Substitutions in an antibody Fv directed at a BIG2 domain protein

The target is a BIG2 domain-containing protein from Lactobacillales, and the sequence used may represent one domain of it. The site is a surface of strands and adjoining loops, where valines lie among polar and charged residues.

Target sequence: MQRQAKIGSSGEVISPESVALNKTTLSLVVGSTETLVATILPANATNKNVTWSSSDSTIATVDTKGKVVAVKAGTTEITVNTVDGNKSAKCTLTVNEL

Starting Fv: VH: EVQLVQSGAEVKKPGESLKISCKGSGYSLNGIWVGWVRQMPGKGLEWMGMIYPGVSRAYYSEKFKVQVTISADKSISTAYLQWSSLKASDTAMYYCARPGEEGDNYLLYWGQGTLVTVSS VL: DIVMTQTPLSLSVTPGQPASISCRSSQSALDDDGIYSLHWYLQKPGQSPQLLIYEASNRASGVPDRFSGSGSGTDFTLKISRVEAEDVGVYYCMQKRGVLYTFGQGTKVEIK

The two are predicted to dock like this:
Amino acid sequence: MQRQAKIGSSGEVISPESVALNKTTLSLVVGSTETLVATILPANATNKNVTWSSSDSTIATVDTKGKVVAVKAGTTEITVNTVDGNKSAKCTLTVNEL
Amino acid sequence: EVQLVQSGAEVKKPGESLKISCKGSGYSLNGIWVGWVRQMPGKGLEWMGMIYPGVSRAYYSEKFKVQVTISADKSISTAYLQWSSLKASDTAMYYCARPGEEGDNYLLYWGQGTLVTVSS
Amino acid sequence: DIVMTQTPLSLSVTPGQPASISCRSSQSALDDDGIYSLHWYLQKPGQSPQLLIYEASNRASGVPDRFSGSGSGTDFTLKISRVEAEDVGVYYCMQKRGVLYTFGQGTKVEIK
Repeated sequence: MQRQAKIGSSGEVISPESVALNKTTLSLVVGSTETLVATILPANATNKNVTWSSSDSTIATVDTKGKVVAVKAGTTEITVNTVDGNKSAKCTLTVNEL
Repeated sequence: EVQLVQSGAEVKKPGESLKISCKGSGYSLNGIWVGWVRQMPGKGLEWMGMIYPGVSRAYYSEKFKVQVTISADKSISTAYLQWSSLKASDTAMYYCARPGEEGDNYLLYWGQGTLVTVSS
Repeated sequence: DIVMTQTPLSLSVTPGQPASISCRSSQSALDDDGIYSLHWYLQKPGQSPQLLIYEASNRASGVPDRFSGSGSGTDFTLKISRVEAEDVGVYYCMQKRGVLYTFGQGTKVEIK
């Protein structure tokens, strides 16, 4: 028997099935920024919160809104994960010197 | 509240070394760029370079990359600008500055300036 | 190399009258996010520079609404609708590209 979580008085929880990034590859010059955009499906998922990480934050950092800051030449991977269900998507970032 | 507090004015002779400081308070400097700006007497603002203290990675404008050294001590939230051998032409006001938030592309917080005078 | 050209370099204004300062860049200020990395600063006499306008048209916190910025591409304008005595100082545009920040020459604004 499958159990469904309830939220509040009348709604059902709709869990994310997938997340996608607007870019799966990205090239930046040191000191540049770019904001990655995550799209969660289904669009009516109850919890659309995500977390962001960089595999090497010495190369590039990412904030809670998906804003990437390029710090040092190299390659890193930016990952977004849904809080509910830990669905993930990745962007390979190459940072070049100016 | 974020503040950048610079070391005091300096009077030096040509050939002397100097290291001036910019201490951040109200925020850790580890996650933010800190830049240095020169203003010669009666002249405009010139970008010298910047450092990301969390990685200790400094970048310089072409004009200044052999003239100065930019460094940081992240344990005390302090960035430095250093000369190994001052010239009279180094007489100027020196400002440190940083963005408001990580990733902002504009400078929001400025130090009060450090006046460096180099004369015989 | 980016060259930032401000005109005029000096401006003498009757109190209450408008002022307009132009900033022209040798390269587009548009970044990859579609945001102009073109900003305006005021350095009042004896003070550190302070941010007035960021990203071409946004007023920084506490900046009076008589200041406005506009422009696109390589051409940008700062306007002061009614110059007041406290507006005296040197105005700089600045463009960021990567780790390089380039200031214009400055425009000195005085009251006559």

All structures and binding effects described here are model predictions, so experiments could show something different. Numbering is sequential along each chain. Binder residues are labelled heavy-chain or light-chain, and each step is compared with the reference, the best design up to that point.

In the starting complex, heavy-chain W33, Y52, V55 and Y59 gather around target V30 and V71. Light-chain K96 and V99 form hydrogen bonds to the target backbone at G31 and V30 respectively, while light-chain D32 and D33 lie near the similarly charged target E34.

1. Heavy-chain R57->Q and D104->T are made together. R57, in CDR-H2, forms a salt bridge with target E97, and D104, in CDR-H3, only grazes target K67. When the pair is introduced, predicted binding is greatly improved, and the variant becomes the reference. In a shifted pose, Q57 rests against target V71 and K72, while T104 packs against target G31 and hydrogen-bonds to its backbone. Heavy-chain Y52 replaces heavy-chain E102 as the hydrogen-bond partner of target T61, and light-chain D33 moves away from target E34. Closer packing and less repulsion may outweigh the lost salt bridge, although neither substitution can be credited alone.

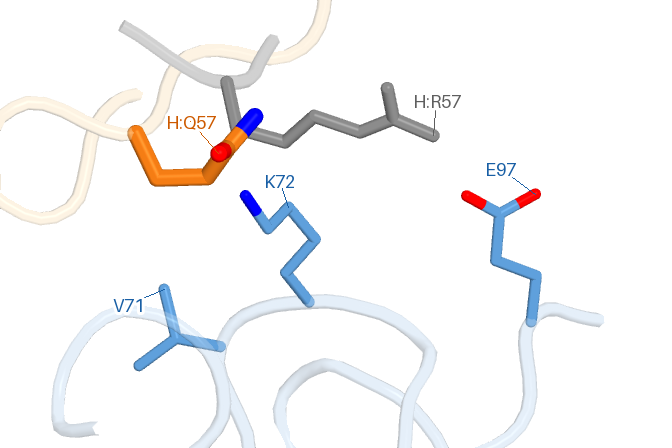
Heavy-chain R57->Q, with the old side chain in gray, the new one in orange and target V71, K72 and E97 in blue. In every panel, a dashed line is a polar contact in that particular model; the text follows the consensus of the predictions, so the two can differ.

2. Heavy-chain Y52->I replaces a CDR-H2 tyrosine that hydrogen-bonds to target T61 and lies against T61, V69 and V71. With isoleucine in place, the binder is predicted to fall far short of the reference. No reliable pose emerges. A branched aliphatic side chain probably cannot reproduce the flat packing surface or the polar tip of tyrosine.

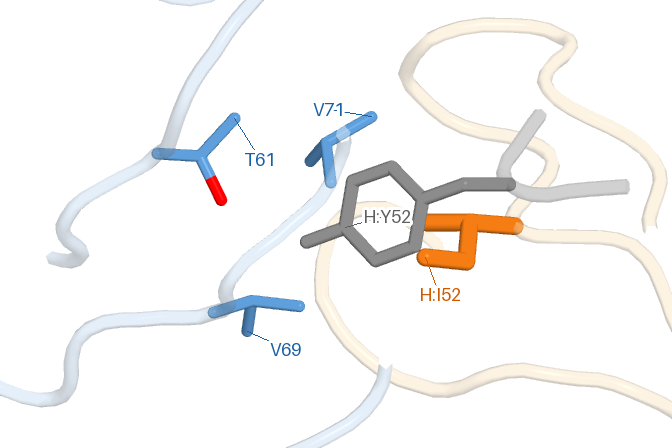
Heavy-chain Y52->I with target T61, V69 and V71.

3. Heavy-chain Y52->H is combined with Y59->W, also in CDR-H2. Y52 spans target T61, V69 and V71, while Y59 packs against target V30 and hydrogen-bonds to the backbone of V71. The modelled result is a large impairment. H52 retains only target V71, and W59 contacts V30 and V71 without the hydrogen bond. The pose shifts, and heavy-chain T104 loses its bond to target G31. Aromatic character alone appears insufficient for at least one of these positions.

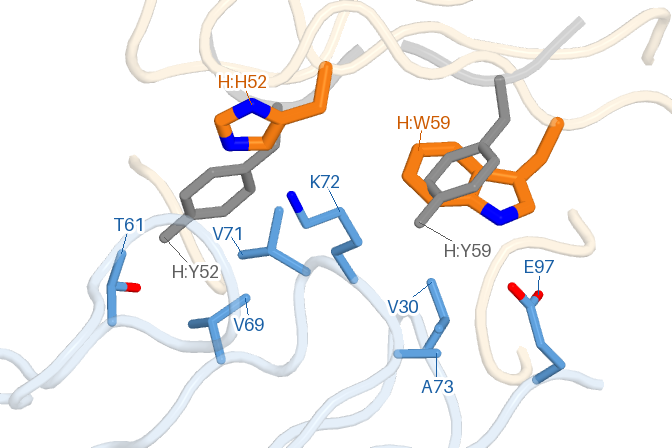
Heavy-chain Y52->H and Y59->W with target residues including V30, T61, V69 and V71.

4. Heavy-chain Y52->L puts leucine where the ring meets target T61, V69 and V71. When it is introduced into the reference, computed binding is greatly weakened. The binder cannot be placed with confidence, which suggests, as with isoleucine, that hydrophobic bulk is not enough here.

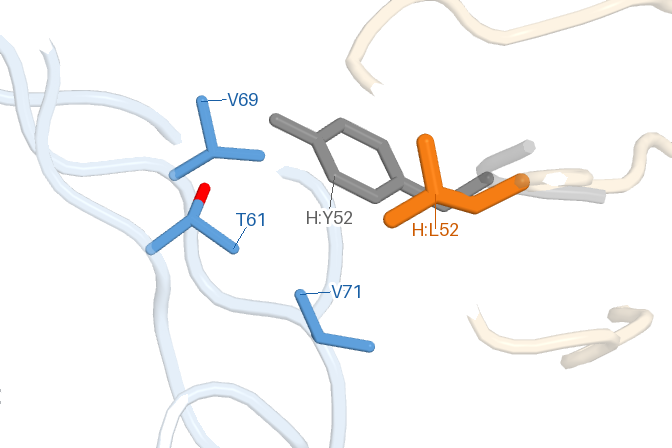
Heavy-chain Y52->L with target T61, V69 and V71.

5. Heavy-chain Y52->F removes the hydroxyl from the residue bonded to target T61, and heavy-chain T104->D restores aspartate where threonine engages target G31. With both in place, the binder is expected to underperform the reference. F52 packs only against target V71, and D104 has no persistent contact. The shifted pose recovers the hydrogen bonds of light-chain K96 and V99 to the target backbone, which may soften the loss. The cost cannot be divided between the substitutions.

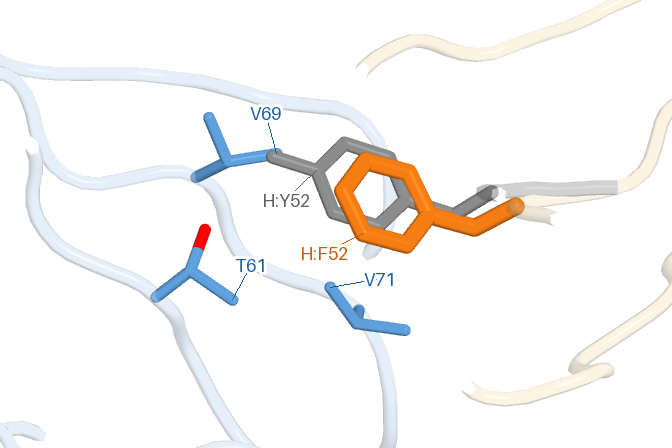
Heavy-chain Y52->F with target T61, V69 and V71.

6. Heavy-chain Y59->V shortens the side chain that covers target V30 and bonds to the V71 backbone. The predicted effect is a severe impairment. V59 only brushes target V30 and L98, and in the altered pose heavy-chain Y52 loses its hold on target T61 and V69. The tyrosine at position 59 therefore seems to help position the rest of CDR-H2.

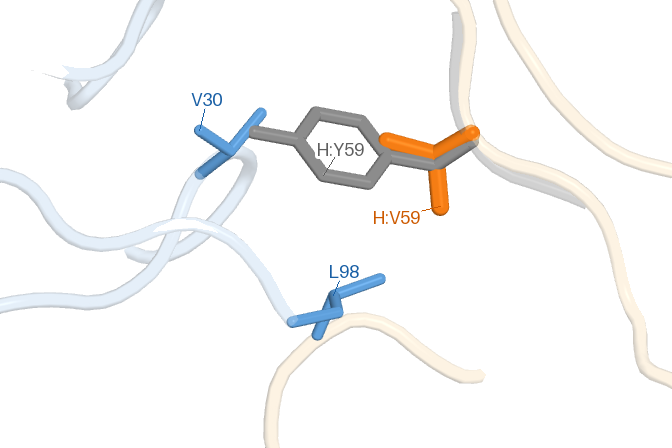
Heavy-chain Y59->V with target V30 and L98, the old binder superimposed on the new pose.

7. Heavy-chain Q57->K and Y59->T alter the glutamine lying against target V71 and K72 and the tyrosine bridging target V30 and V71. When they enter the reference, modelled binding is much weaker. There is no dependable pose to inspect. Loss of the tyrosine is a plausible cause, and a positive charge near target K72 could add to it.

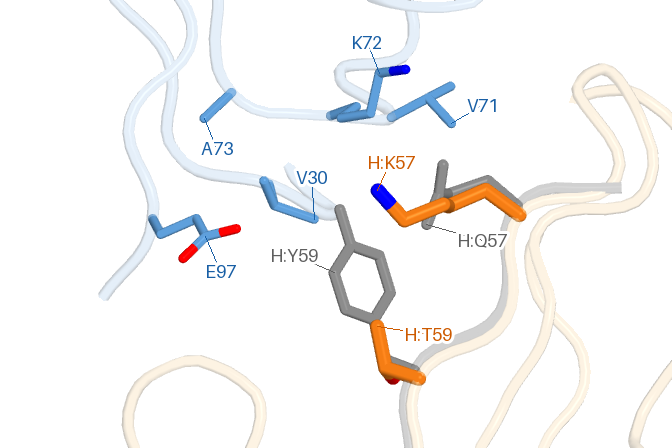
Heavy-chain Q57->K and Y59->T, overlaid on the earlier design's pose, with target residues including V30, V71 and K72.

8. Heavy-chain Y52->R and Y59->I replace the tyrosines that hydrogen-bond to target T61 and the V71 backbone. With these changes, the binder is computed to perform far below the reference. Its placement is uncertain, so new contacts cannot be assigned. Removing both rings probably leaves the target's valine patch poorly covered.

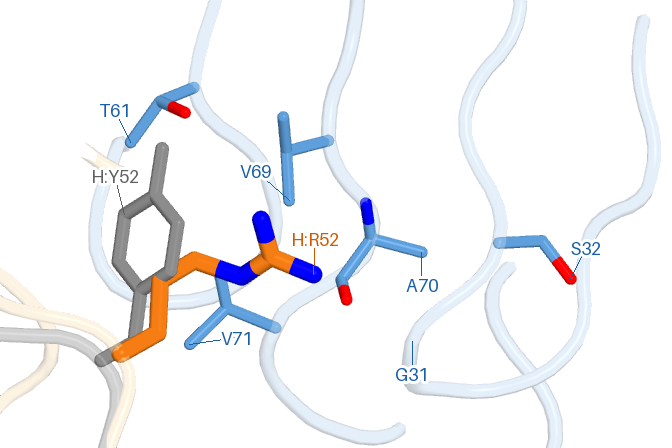
Heavy-chain Y52->R, overlaid on the earlier design's pose, with target residues including T61, V69 and V71.

9. Heavy-chain V55->A trims a CDR-H2 residue that packs against target V71. The prediction is an impairment. A55 makes only glancing contact with target S57, T58 and V71, and no other contacts change. The likely cost is a local loss of hydrophobic packing, since alanine lacks the branches that let valine reach the target.

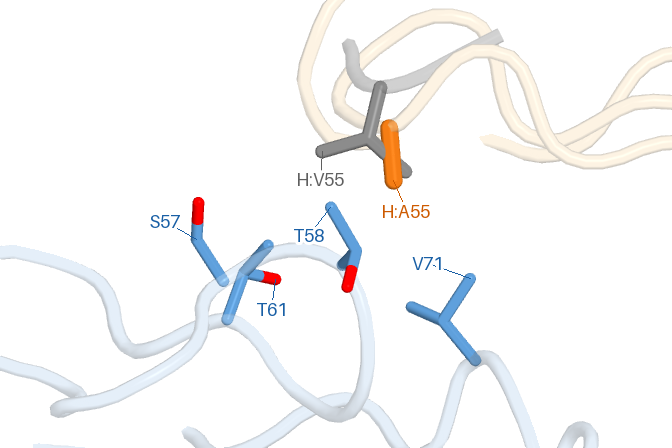
Heavy-chain V55->A with target S57, T58, T61 and V71.

10. Heavy-chain Y52->S keeps a hydroxyl but removes the ring that meets target T61, V69 and V71. When serine is introduced, predicted binding is sharply weakened. No trustworthy pose results. Serine is presumably too short to reach T61 from the same position, and it offers the valines little surface.

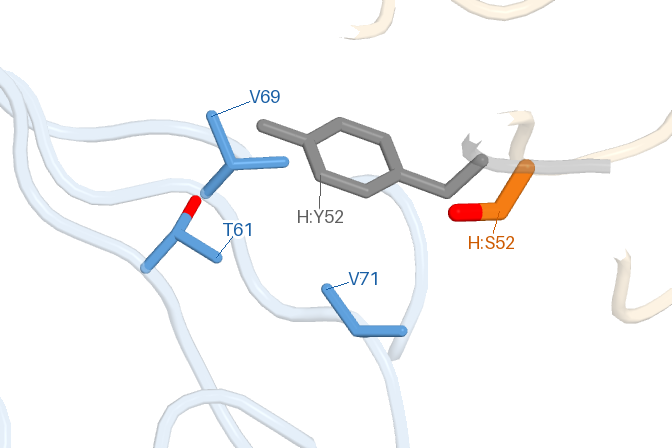
Heavy-chain Y52->S with target T61, V69 and V71.

11. Heavy-chain Y52->F and Y59->N change the hydrogen-bond partners of target T61 and V71, the latter tyrosine also covering target V30. With the pair in place, the binder is expected to trail the reference by a wide margin. The complex has no well-defined arrangement. The loss exceeds that in step 5, which also contains F52, suggesting that asparagine at position 59 contributes.

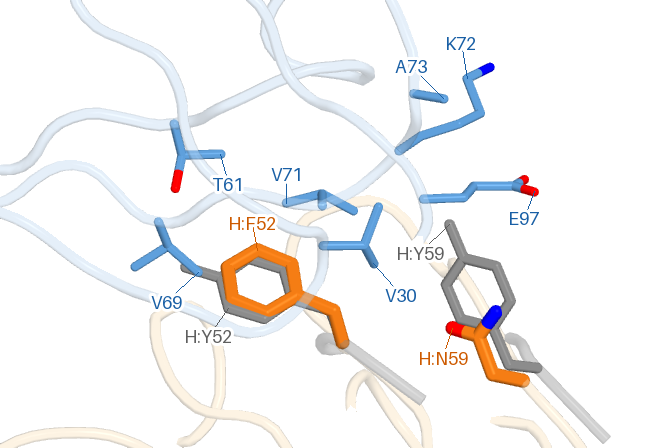
Heavy-chain Y52->F and Y59->N with target residues including V30, T61, V69 and V71.

12. Heavy-chain Y59->T, now made alone, replaces the ring that contacts target V30 and bonds to the V71 backbone. The computed effect is a large impairment. T59 scarcely reaches V30, the pose moves, and heavy-chain Y52 disengages from target T61 and V69. Heavy-chain W33 gains a hydrogen bond to the backbone of target A70, but light-chain D33 again approaches target E34. As with valine, a short side chain seems unable to hold the loop in register.

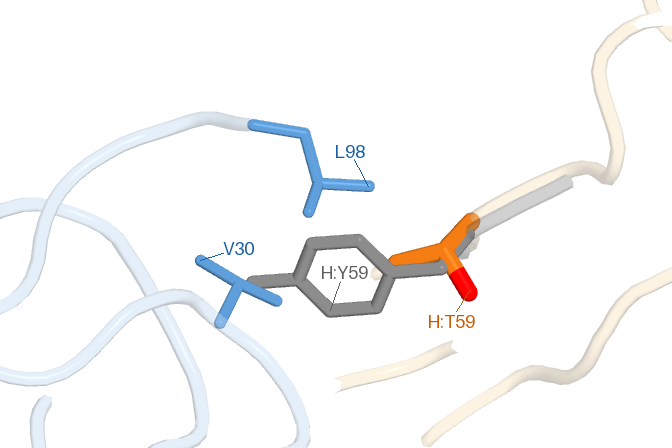
Heavy-chain Y59->T with target V30 and L98, the old binder superimposed on the new pose.

13. Heavy-chain Q57->Y and T104->D affect the glutamine against target V71 and K72 and the threonine bonded to target G31. When both are introduced, modelled binding is greatly weakened. Y57 keeps the same packing partners, whereas D104 makes no lasting contact, and heavy-chain Y52 no longer packs against target T61. Losing the G31 bond may matter, but the milder loss with D104 in step 5 suggests that the bulkier Y57 could also carry a cost.

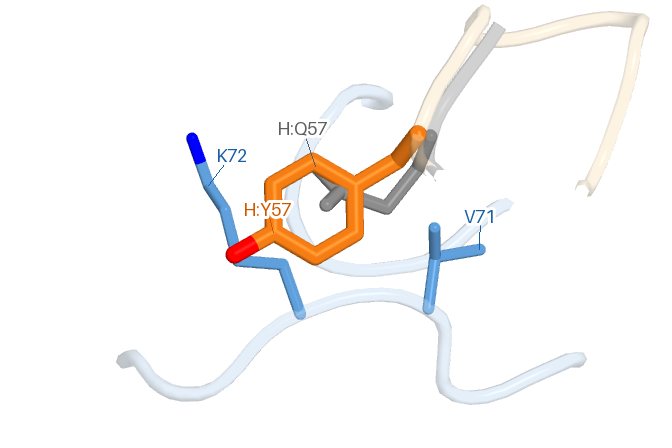
Heavy-chain Q57->Y with target V71 and K72.

14. Heavy-chain I32->T changes a CDR-H1 residue that has no stable contact with the target. With threonine in place, the binder is predicted to outperform the reference, and the substitution is carried forward. T32 likewise makes no stable contact, and the neighbouring heavy-chain W33 loses its packing against target V30. The contacts do not explain the gain.

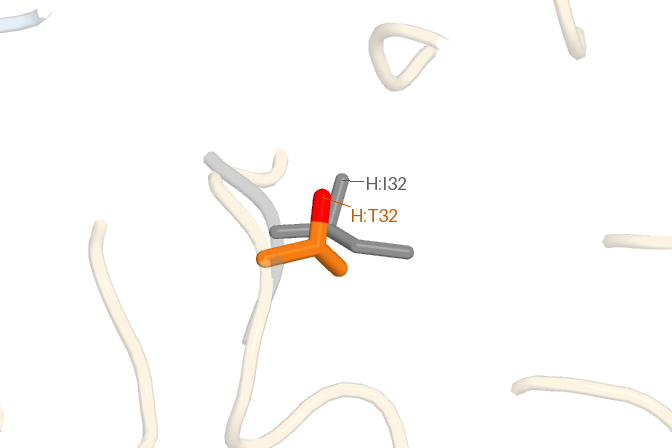
Heavy-chain I32->T, with no target residue near enough to be drawn.

15. Heavy-chain Y59->Q is paired with light-chain G98->Q in CDR-L3. The tyrosine engages target V30 and V71, and the glycine lightly touches target V29, V30 and L98. The expected result is a major impairment. No convincing pose is found. Glutamine may be a poor replacement for the ring, and a side chain added at the glycine could crowd the target, but these effects are not separated.

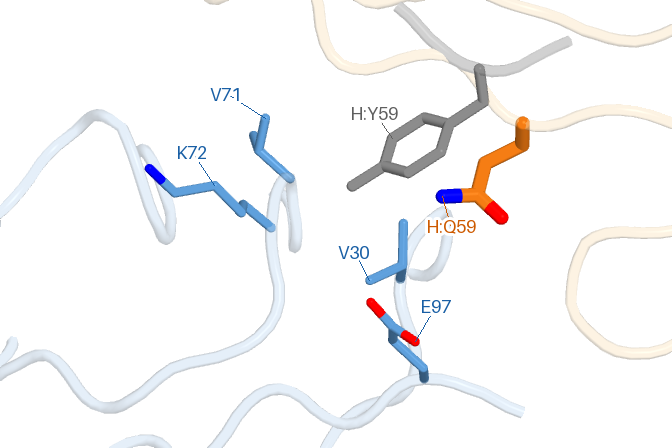
Heavy-chain Y59->Q with target V30, V71, K72 and E97.

16. Heavy-chain Y59->M accompanies light-chain R97->D. The tyrosine bridges target V30 and V71, and the CDR-L3 arginine rests against target L98. When the two are introduced, predicted binding is far weaker. The binding geometry is unresolved. Methionine cannot supply the hydrogen bond of tyrosine, and aspartate lacks the long packing surface of arginine, so either could be responsible.

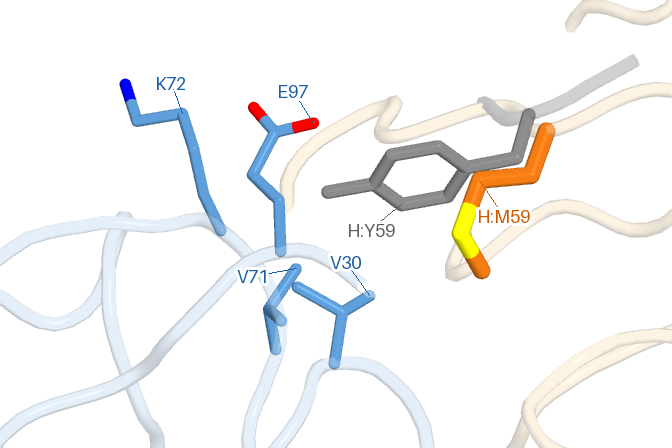
Heavy-chain Y59->M with target V30, V71, K72 and E97.

17. Heavy-chain E101->Y and G103->T both lie in CDR-H3. E101 hydrogen-bonds through its backbone to target K67, and G103 skims target T33. With both in place, the binder is computed to surpass the reference and replaces it. Y101 keeps the backbone bond, packs against target D63 and K67, and hydrogen-bonds to D63. T103 remains marginal at target T33, and heavy-chain V55 loses its packing against target V71. The new tyrosine contacts and the removal of an acid near D63 offer a likely explanation, although neither substitution is tested alone.

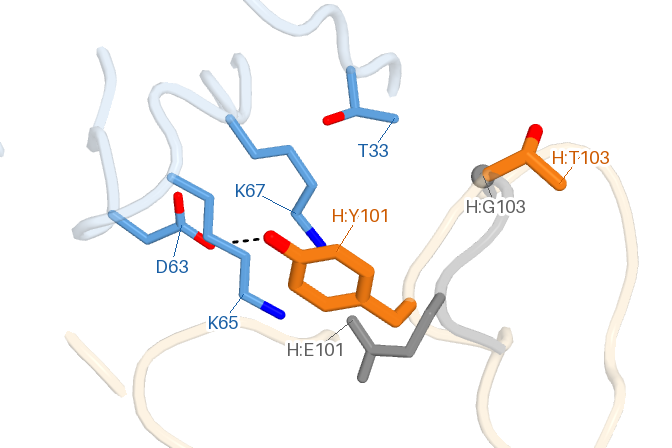
Heavy-chain E101->Y and G103->T with target T33, D63, K65 and K67.

18. Heavy-chain Y59->K and Y101->F alter the tyrosine at target V30 and V71 and the one at target D63 and K67. The modelled outcome is a large impairment. The variant has no reliable placement. Phenylalanine has no hydroxyl to offer D63, but replacing Y59 alone is already very costly in steps 6 and 12, so the value of that hydroxyl remains unknown.

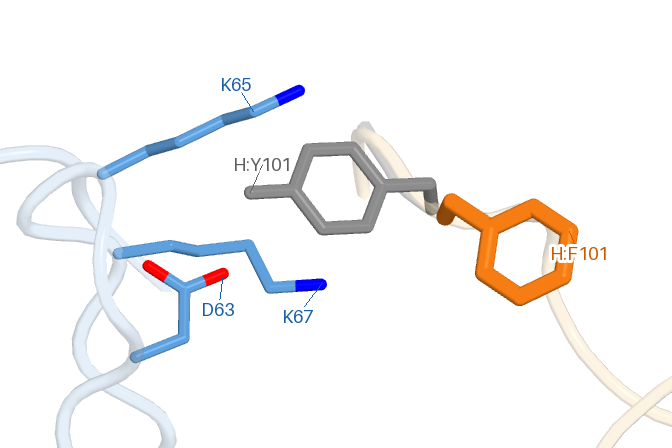
Heavy-chain Y101->F with target D63, K65 and K67.

The best design overall is that of step 17. It carries heavy-chain I32->T, R57->Q, E101->Y, G103->T and D104->T with an unchanged light chain. It is predicted to bind far better than the starting Fv, and its interface is modelled with confidence.

Final Fv: VH: EVQLVQSGAEVKKPGESLKISCKGSGYSLNGTWVGWVRQMPGKGLEWMGMIYPGVSQAYYSEKFKVQVTISADKSISTAYLQWSSLKASDTAMYYCARPGYETTNYLLYWGQGTLVTVSS VL: DIVMTQTPLSLSVTPGQPASISCRSSQSALDDDGIYSLHWYLQKPGQSPQLLIYEASNRASGVPDRFSGSGSGTDFTLKISRVEAEDVGVYYCMQKRGVLYTFGQGTKVEIK

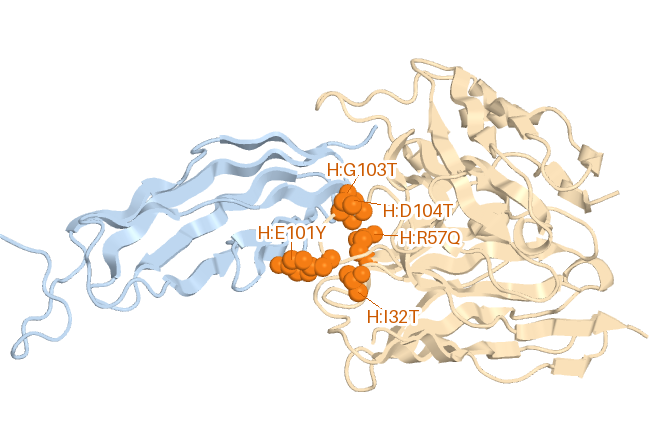
The final complex, with the target in pale blue, the binder in pale orange and side chains that differ from the start as orange spheres.

Against this target, the predictions favor a binder that covers target V30, V69 and V71 and forms hydrogen bonds around that patch. Tyrosines at heavy-chain 52 and 59 are central, each combining ring packing with a bond, to target T61 and the V71 backbone respectively. Valine is preferred to alanine at heavy-chain 55. Heavy-chain W33 also lines the site, as do light-chain K96, R97 and V99, although none is varied alone.

Around this core, the favored side chains are neutral and polar. Heavy-chain Q57 against target V71 and heavy-chain T104 at the target G31 backbone are favored as a pair. So are heavy-chain Y101 and T103, with the tyrosine reaching target D63 and K67. Threonine is also preferred to isoleucine at heavy-chain 32, for no evident interfacial reason. The predictions argue against returning aspartate to heavy-chain 104 or placing lysine or tyrosine at heavy-chain 57, though that evidence comes only from paired substitutions. Most consistently, they argue against replacing either CDR-H2 tyrosine.